Reading a minibinder's interface with a C-type lectin domain

The target, a C-type lectin domain-containing protein from Characiphysae: MRDQIQTEKEKLQNKLSNIAEEFKNPEWISFRSSLYYMSAEEKDWIQSRDDCRNRGADLVIIKSREEQDFIEMLRRGNRAWIGLSDQTTEGTWKWVDGTALTTDFWWSREPNNFNGNEDCVVTGYNPDDGRPVISILNTWNDDSCVSRSFWICEKNFPF

The starting binder, built from two helices: DLDEAEELFEQLKKMYQDAQDFIIEMIRGIEDPEERYEIYKISNEILKPILEFLVKQLLEILDNQ

In silico complex, binder last:
């Protein structure tokens, strides 16, 4: 009983200390239960994921309209890698945490399976060819994983 | 005591999340994503020190028990 209470107190103390430390980090922007980082440079998908993991995070997982709307604000017009790919099984989209794609925000004609070489997903696709913007939220496009793009990391914020 | 500290933590969590939801609703009508980002960022910069202070006060209470 006494040892269990002390253990639970220490768990809460550690959680509070981690939260206070994260509040000091101006590069991470909080939204609901997560912290987000928008890169200032471009890398390919694998390198982008490695950068997120070196920061204690992973590429962003987008599960709701509210989160997609927030991500569209965070990227400020730059296209960005998200944590979605079909590299493991062609045609089967999975998030970096291994869960399957459910709610999606594909740009009007995406994914188009063009040549089967577009295994990774960017958000904020902006067609420069004069095609009209169809939706402010449906901005995902499949792209070659070796293309360079900005990226967005997400980590849990237990607050 | 520990139960009170946990209740206070949940209240702080709710306050923070409610404040973020309020800010997002206030800026939803702004079409420019750059303007929305800047307002949200500034709002969070104001919220963080307040909540950091409250979290540290809760830590102090736990340390004194």

The site runs along a target helix bearing L12, L16, I19 and F23, past F159 near the chain's end, across a strand and loop (I29 to S33), and onto another helix bearing D69, F70 and M73. Compact names like these always mean target residues, while binder residues go by position.

Every structure and verdict here comes from a predictive model, with nothing measured in a lab. Each design is compared with the incumbent, the best so far, which is initially the starting binder.

1. Q: What follows from L to I at position 2 and Q to Y at position 65? The leucine rests on E8 and K9, and the glutamine grazes K9. A: By the model, binding is about as likely as before. Isoleucine keeps K9 and tyrosine only brushes it, so neither seems to add much.

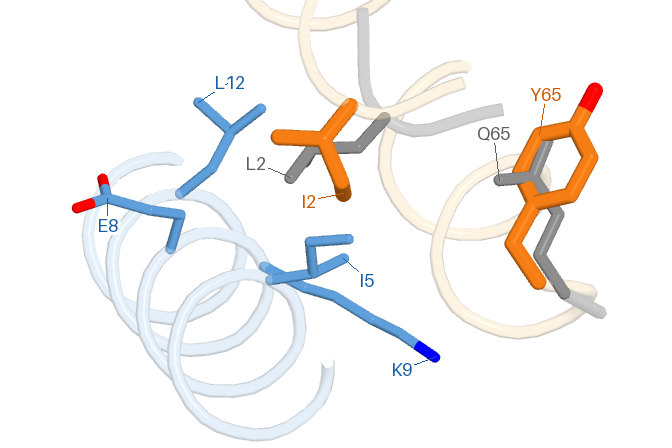
Replacements at positions 2 and 65 near E8 and K9, with old side chains gray, new ones orange and target residues blue. Throughout, dashed lines are the polar contacts of just the one model drawn; the description keeps to bonds found in a majority of the models.

2. Q: How about E to K at position 52, which lies against F23, and Q to R at position 65, which skims K9? A: The predicted chance of binding hardly moves. Lysine only grazes A20, F23 and K24, and arginine finds no lasting partner.

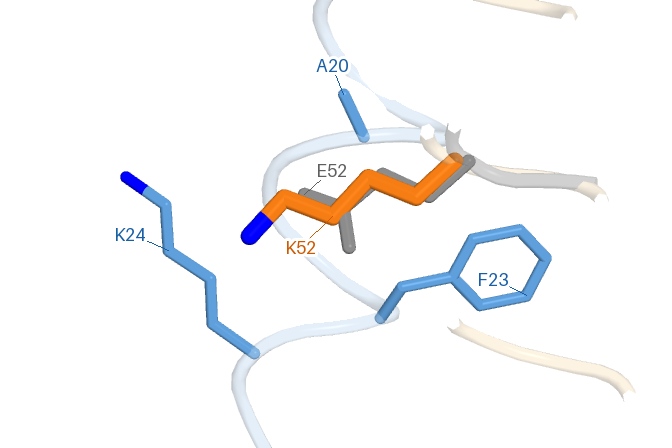
E to K at position 52, beside A20, F23 and K24.

3. Q: What about F to E at position 9 and Y to M at position 40? The phenylalanine covers L12, K15, L16, I19 and F159. The tyrosine meets I29, F70 and M73 and hydrogen-bonds to S30's backbone. A: The model sees little difference. Glutamate loses F159 but forms a salt bridge with K15, perhaps offsetting losses, while methionine retains only F70 and M73.

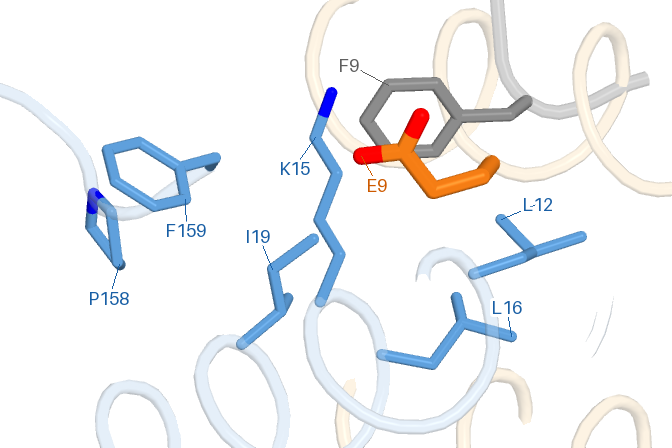
F to E at position 9, among L12, K15, L16 and I19.

4. Q: What comes of K to H at position 13, which touches F159, and K to E at position 48, which touches F23? A: This design is more likely to bind, by the model, and becomes the incumbent. Both contacts persist as the binder shifts, and the glutamine at position 17 engages R32 and S33. Shedding positive charge may suit a site bearing K15 and R32, but neither replacement can take sole credit.

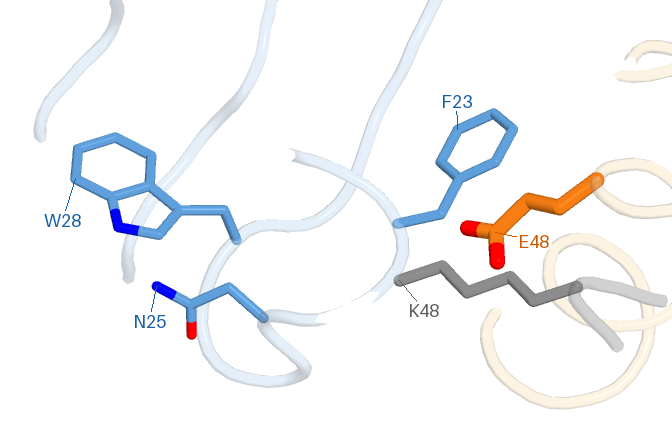
K to E at position 48, near F23, N25 and W28.

5. Q: And F to L at position 9, with Q to L at position 65? The ring now contacts L12, K15 and F159, and the glutamine brushes I5. A: Binding becomes less likely, by the model. Position 9 trades L12 for L16 and I19, and position 65 grazes K9. Lost packing on F31 and D69 elsewhere may matter.

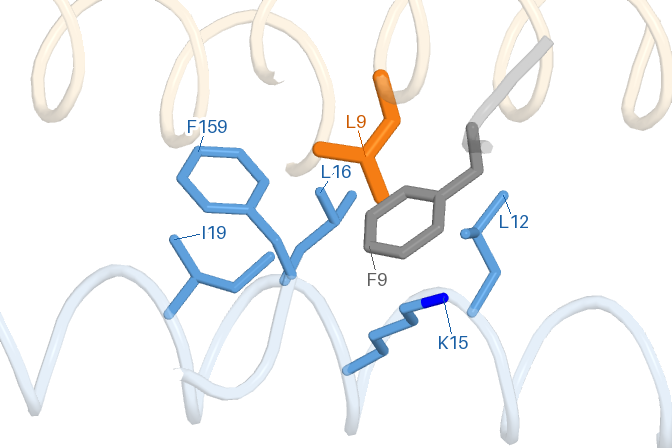
F to L at position 9, among L12, K15, L16, I19 and F159.

6. Q: What happens with E to W at position 48, against F23, and L to Q at position 62, against K9? A: The model rates this design less likely to bind. Tryptophan spreads over L16, I19, A20, F23 and F159, but glutamine loses steady contact and neighboring positions release L16 and Q13. The bulky ring may unseat the binder's second helix.

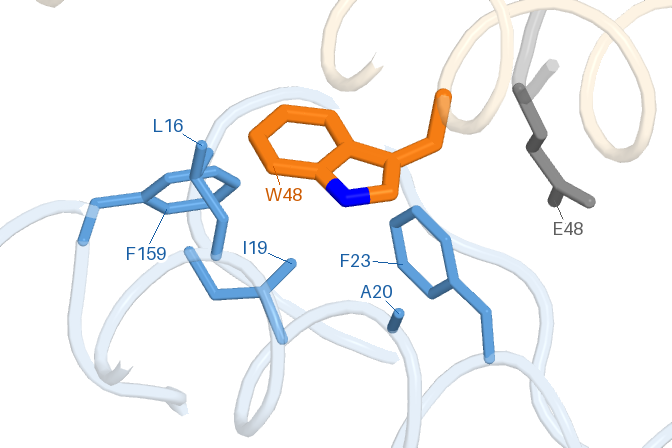
E to W at position 48, with L16, I19, A20, F23 and F159.

7. Q: What of Y to F at position 16, a hydrogen-bond partner of S30, and Q to L at position 65, which skims I5? A: Predicted binding is less likely. Phenylalanine meets F157 but has no hydroxyl for S30, a plausible cost. However, the leucine, still skimming I5, also appears in unfavorable design 5.

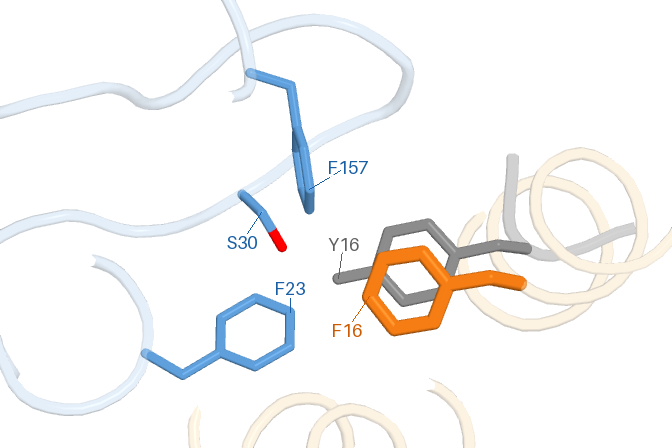
Y to F at position 16, near F23, S30 and F157.

8. Q: How do E to K at position 52, now on A20, and L to F at position 62, on K9, fare? A: The modelled likelihood of binding falls. Lysine reaches A20 and F23, while phenylalanine has no stable contact. Design 2 tolerates this lysine, which casts suspicion on the ring, though the pose has since changed.

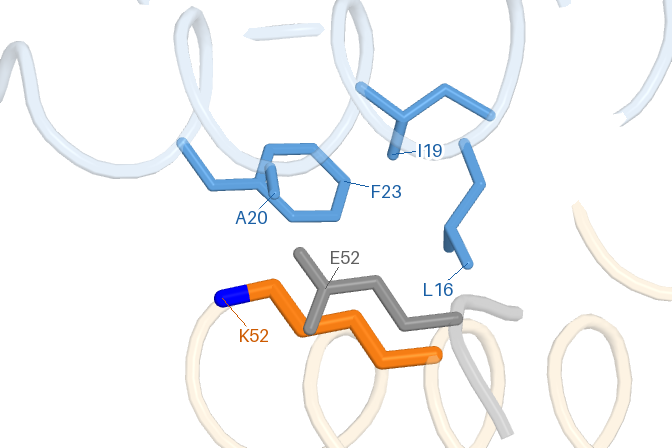
E to K at position 52, near I19, A20 and F23.

9. Q: What about L to A at position 2, which covers Q4, I5 and E8, and P to Y at position 33, which meets R76? A: The model finds binding roughly as likely. Alanine gives up Q4 and tyrosine adds G77, apparently minor changes at opposite edges of the site.

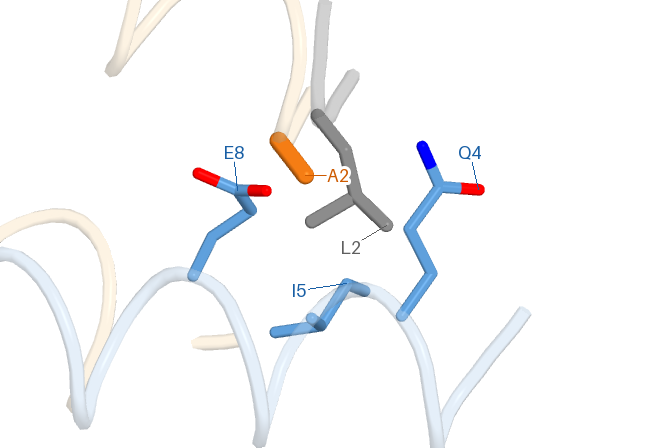
L to A at position 2, beside Q4, I5 and E8.

10. Q: What follows from A to I at position 5, which has no steady partner, and H to I at position 13, which touches F159? A: Binding is more likely, by the model, making this the incumbent. Position 5 brushes L12, position 13 keeps F159, and position 62 gains I5 and E8. Nonpolar isoleucine plausibly suits the F159 ring, though either replacement could be responsible.

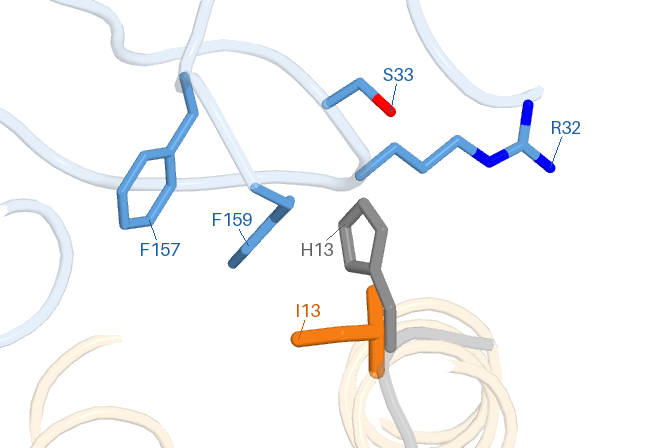
H to I at position 13, near R32, F157 and F159.

11. Q: And L to I at position 2, on Q4, I5 and E8, with N to D at position 44, which grazes S30? A: The binding prediction stays level. Isoleucine drops Q4, and aspartate remains at the fringe of S30, where its charge seems tolerated.

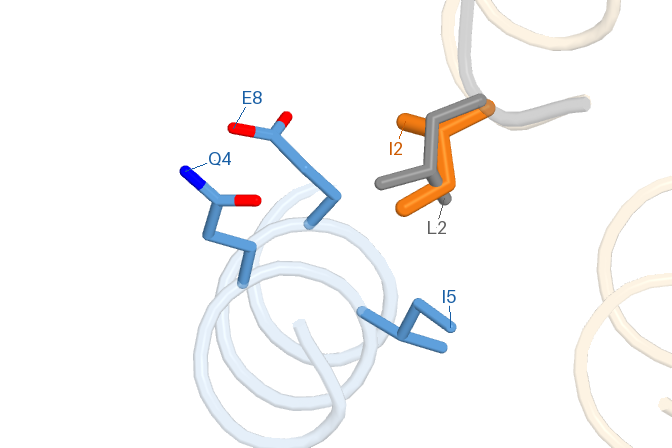
L to I at position 2, beside Q4, I5 and E8.

12. Q: What comes of F to V at position 9, on L12 and K15, and E to V at position 48, on F23? A: By the model, this pair is less likely to bind. Position 9 keeps only L12, while position 48 still meets F23. Valine may be too short to reach K15, or the lost negative charge may matter.

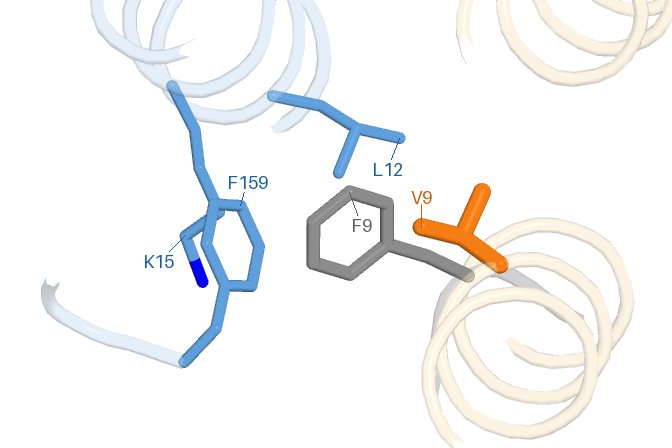
F to V at position 9, near L12, K15 and F159.

13. Q: What about Q to L at position 20 and E to K at position 52? The glutamine touches F31 and hydrogen-bonds to S30 and the backbones of S30 and R32. The glutamate meets A20. A: The design is predicted less likely to bind. Lysine adds F23, while leucine merely leans on S30. Losing the amide's hydrogen bonds is a likely cost, although the lysine may contribute.

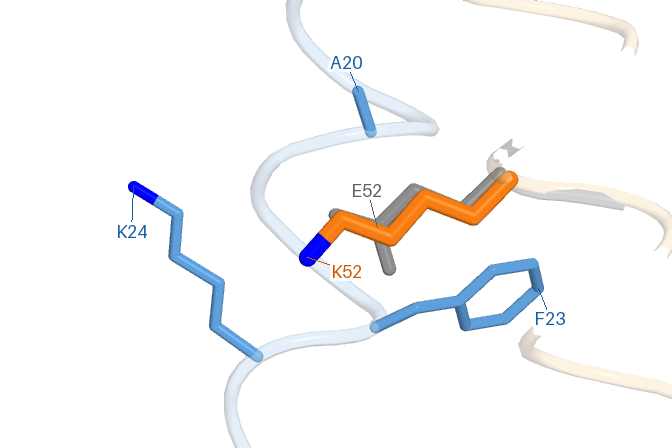
E to K at position 52 near A20, F23 and K24, with the old binder overlaid on the new pose.

14. Q: How about Q to M at position 17, hydrogen-bonded to S33 and R32's backbone, and L to A at position 62, on I5, E8 and K9? A: The modelled odds of binding are much the same. Methionine lies against R32, S33 and F159, perhaps substituting packing for hydrogen bonds. Alanine's backbone hydrogen-bonds to K9.

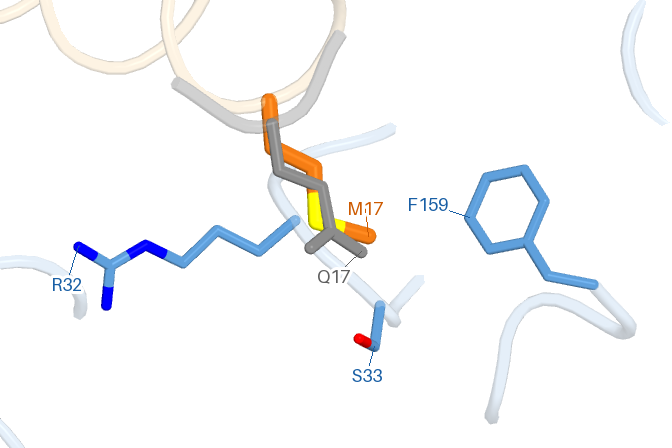
Q to M at position 17, with R32, S33 and F159.

15. Q: What happens with R to Q at position 36, which skims E72 and M73, and E to K at position 48, on F23? A: Binding is far less likely, by the model. Glutamine settles on M73, and lysine keeps F23 while hydrogen-bonding to W28's backbone. These contacts don't explain the drop, but restoring lysine partly undoes design 4, hinting that charge matters here.

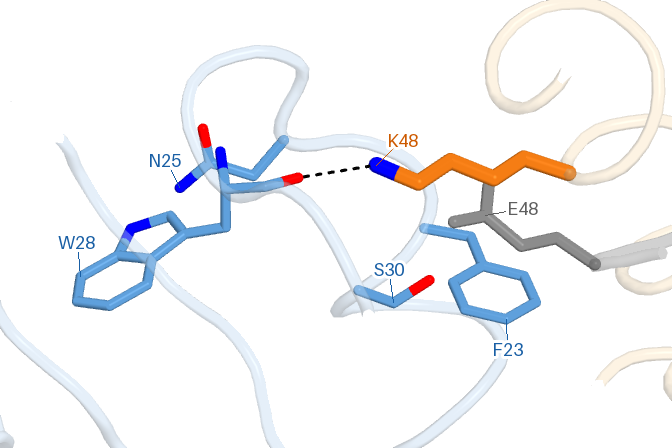
E to K at position 48, near F23, W28 and S30.

16. Q: What of I to M at position 24 and R to K at position 28? The isoleucine contacts F31, D69, F70 and M73. The arginine touches I136 and forms a salt bridge with D69, close to the like-charged R65. A: The model judges this design more likely to bind, and it becomes the incumbent. Methionine keeps the same partners, while lysine loses D69 and I136 and stays near R65. Flexible methionine may fit the patch better, but the contacts leave the gain unexplained.

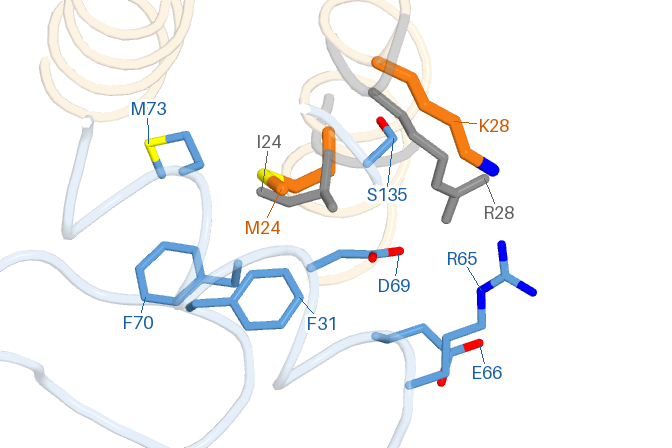
Replacements at positions 24 and 28, with F31, R65, D69, F70 and M73.

17. Q: And L to I at position 2, on Q4, I5 and E8, with E to D at position 31, which brushes I134? A: Predicted binding is essentially unchanged. Isoleucine keeps those partners and aspartate grazes S135, as seems reasonable for conservative replacements at the rim.

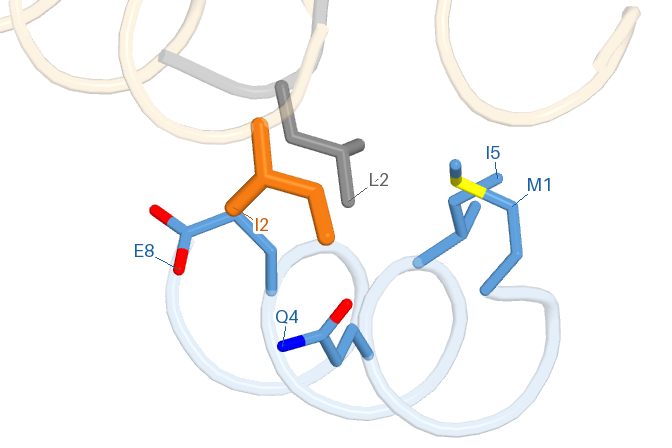
L to I at position 2, near Q4, I5 and E8.

18. Q: What about I to V at position 27 and E to D at position 31, which lightly touch M73 and I134 respectively? A: By the model, binding is about equally likely. Valine still skims M73 and aspartate has no steady partner, suggesting that both positions bear little load.

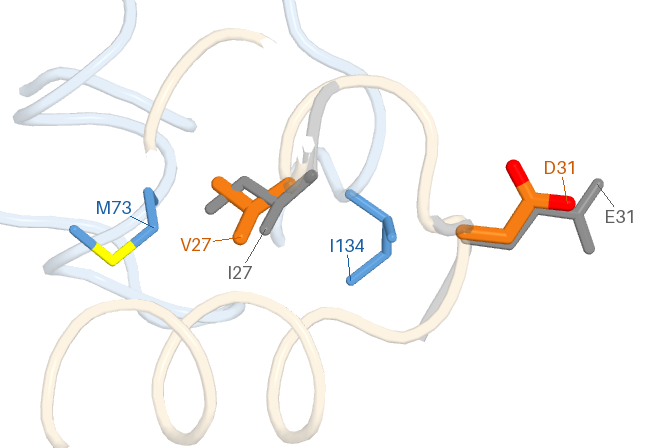
Replacements at positions 27 and 31, near M73 and I134.

The best overall is design 16, which the model finds far more likely to bind than the start, with a confidently predicted interface. It carries I at positions 5 and 13, M at 24, K at 28 and E at 48: DLDEIEELFEQLIKMYQDAQDFIMEMIKGIEDPEERYEIYKISNEILEPILEFLVKQLLEILDNQ

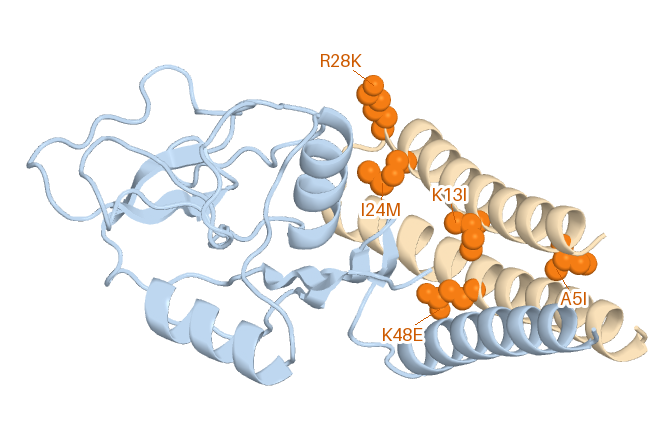
The final complex, target pale blue and binder pale orange, with side chains changed from the start as orange spheres.

What does this target want? The predictions favor a polar center flanked by nonpolar packing. Y at position 16 and Q at 20 supply hydrogen bonds around S30, and D at 21 pairs with R32. On one side, M at position 24 and Y at 37 and 40 cover the F70 and M73 patch, although M at 40 is tolerated in one design. On the other, I at position 13 meets F159, and aliphatic side chains at 51, 55 and 59 line the helix from L12 to F23. Position 48 does best with E, and position 9 with F or possibly E. Positions 2 and 31 accept modest changes.

The predictions discourage K, W or V at position 48, L or V at 9, Q or F at 62, and removing the hydrogen-bonding groups at 16 and 20. Because every replacement comes paired with another, these preferences remain inferences.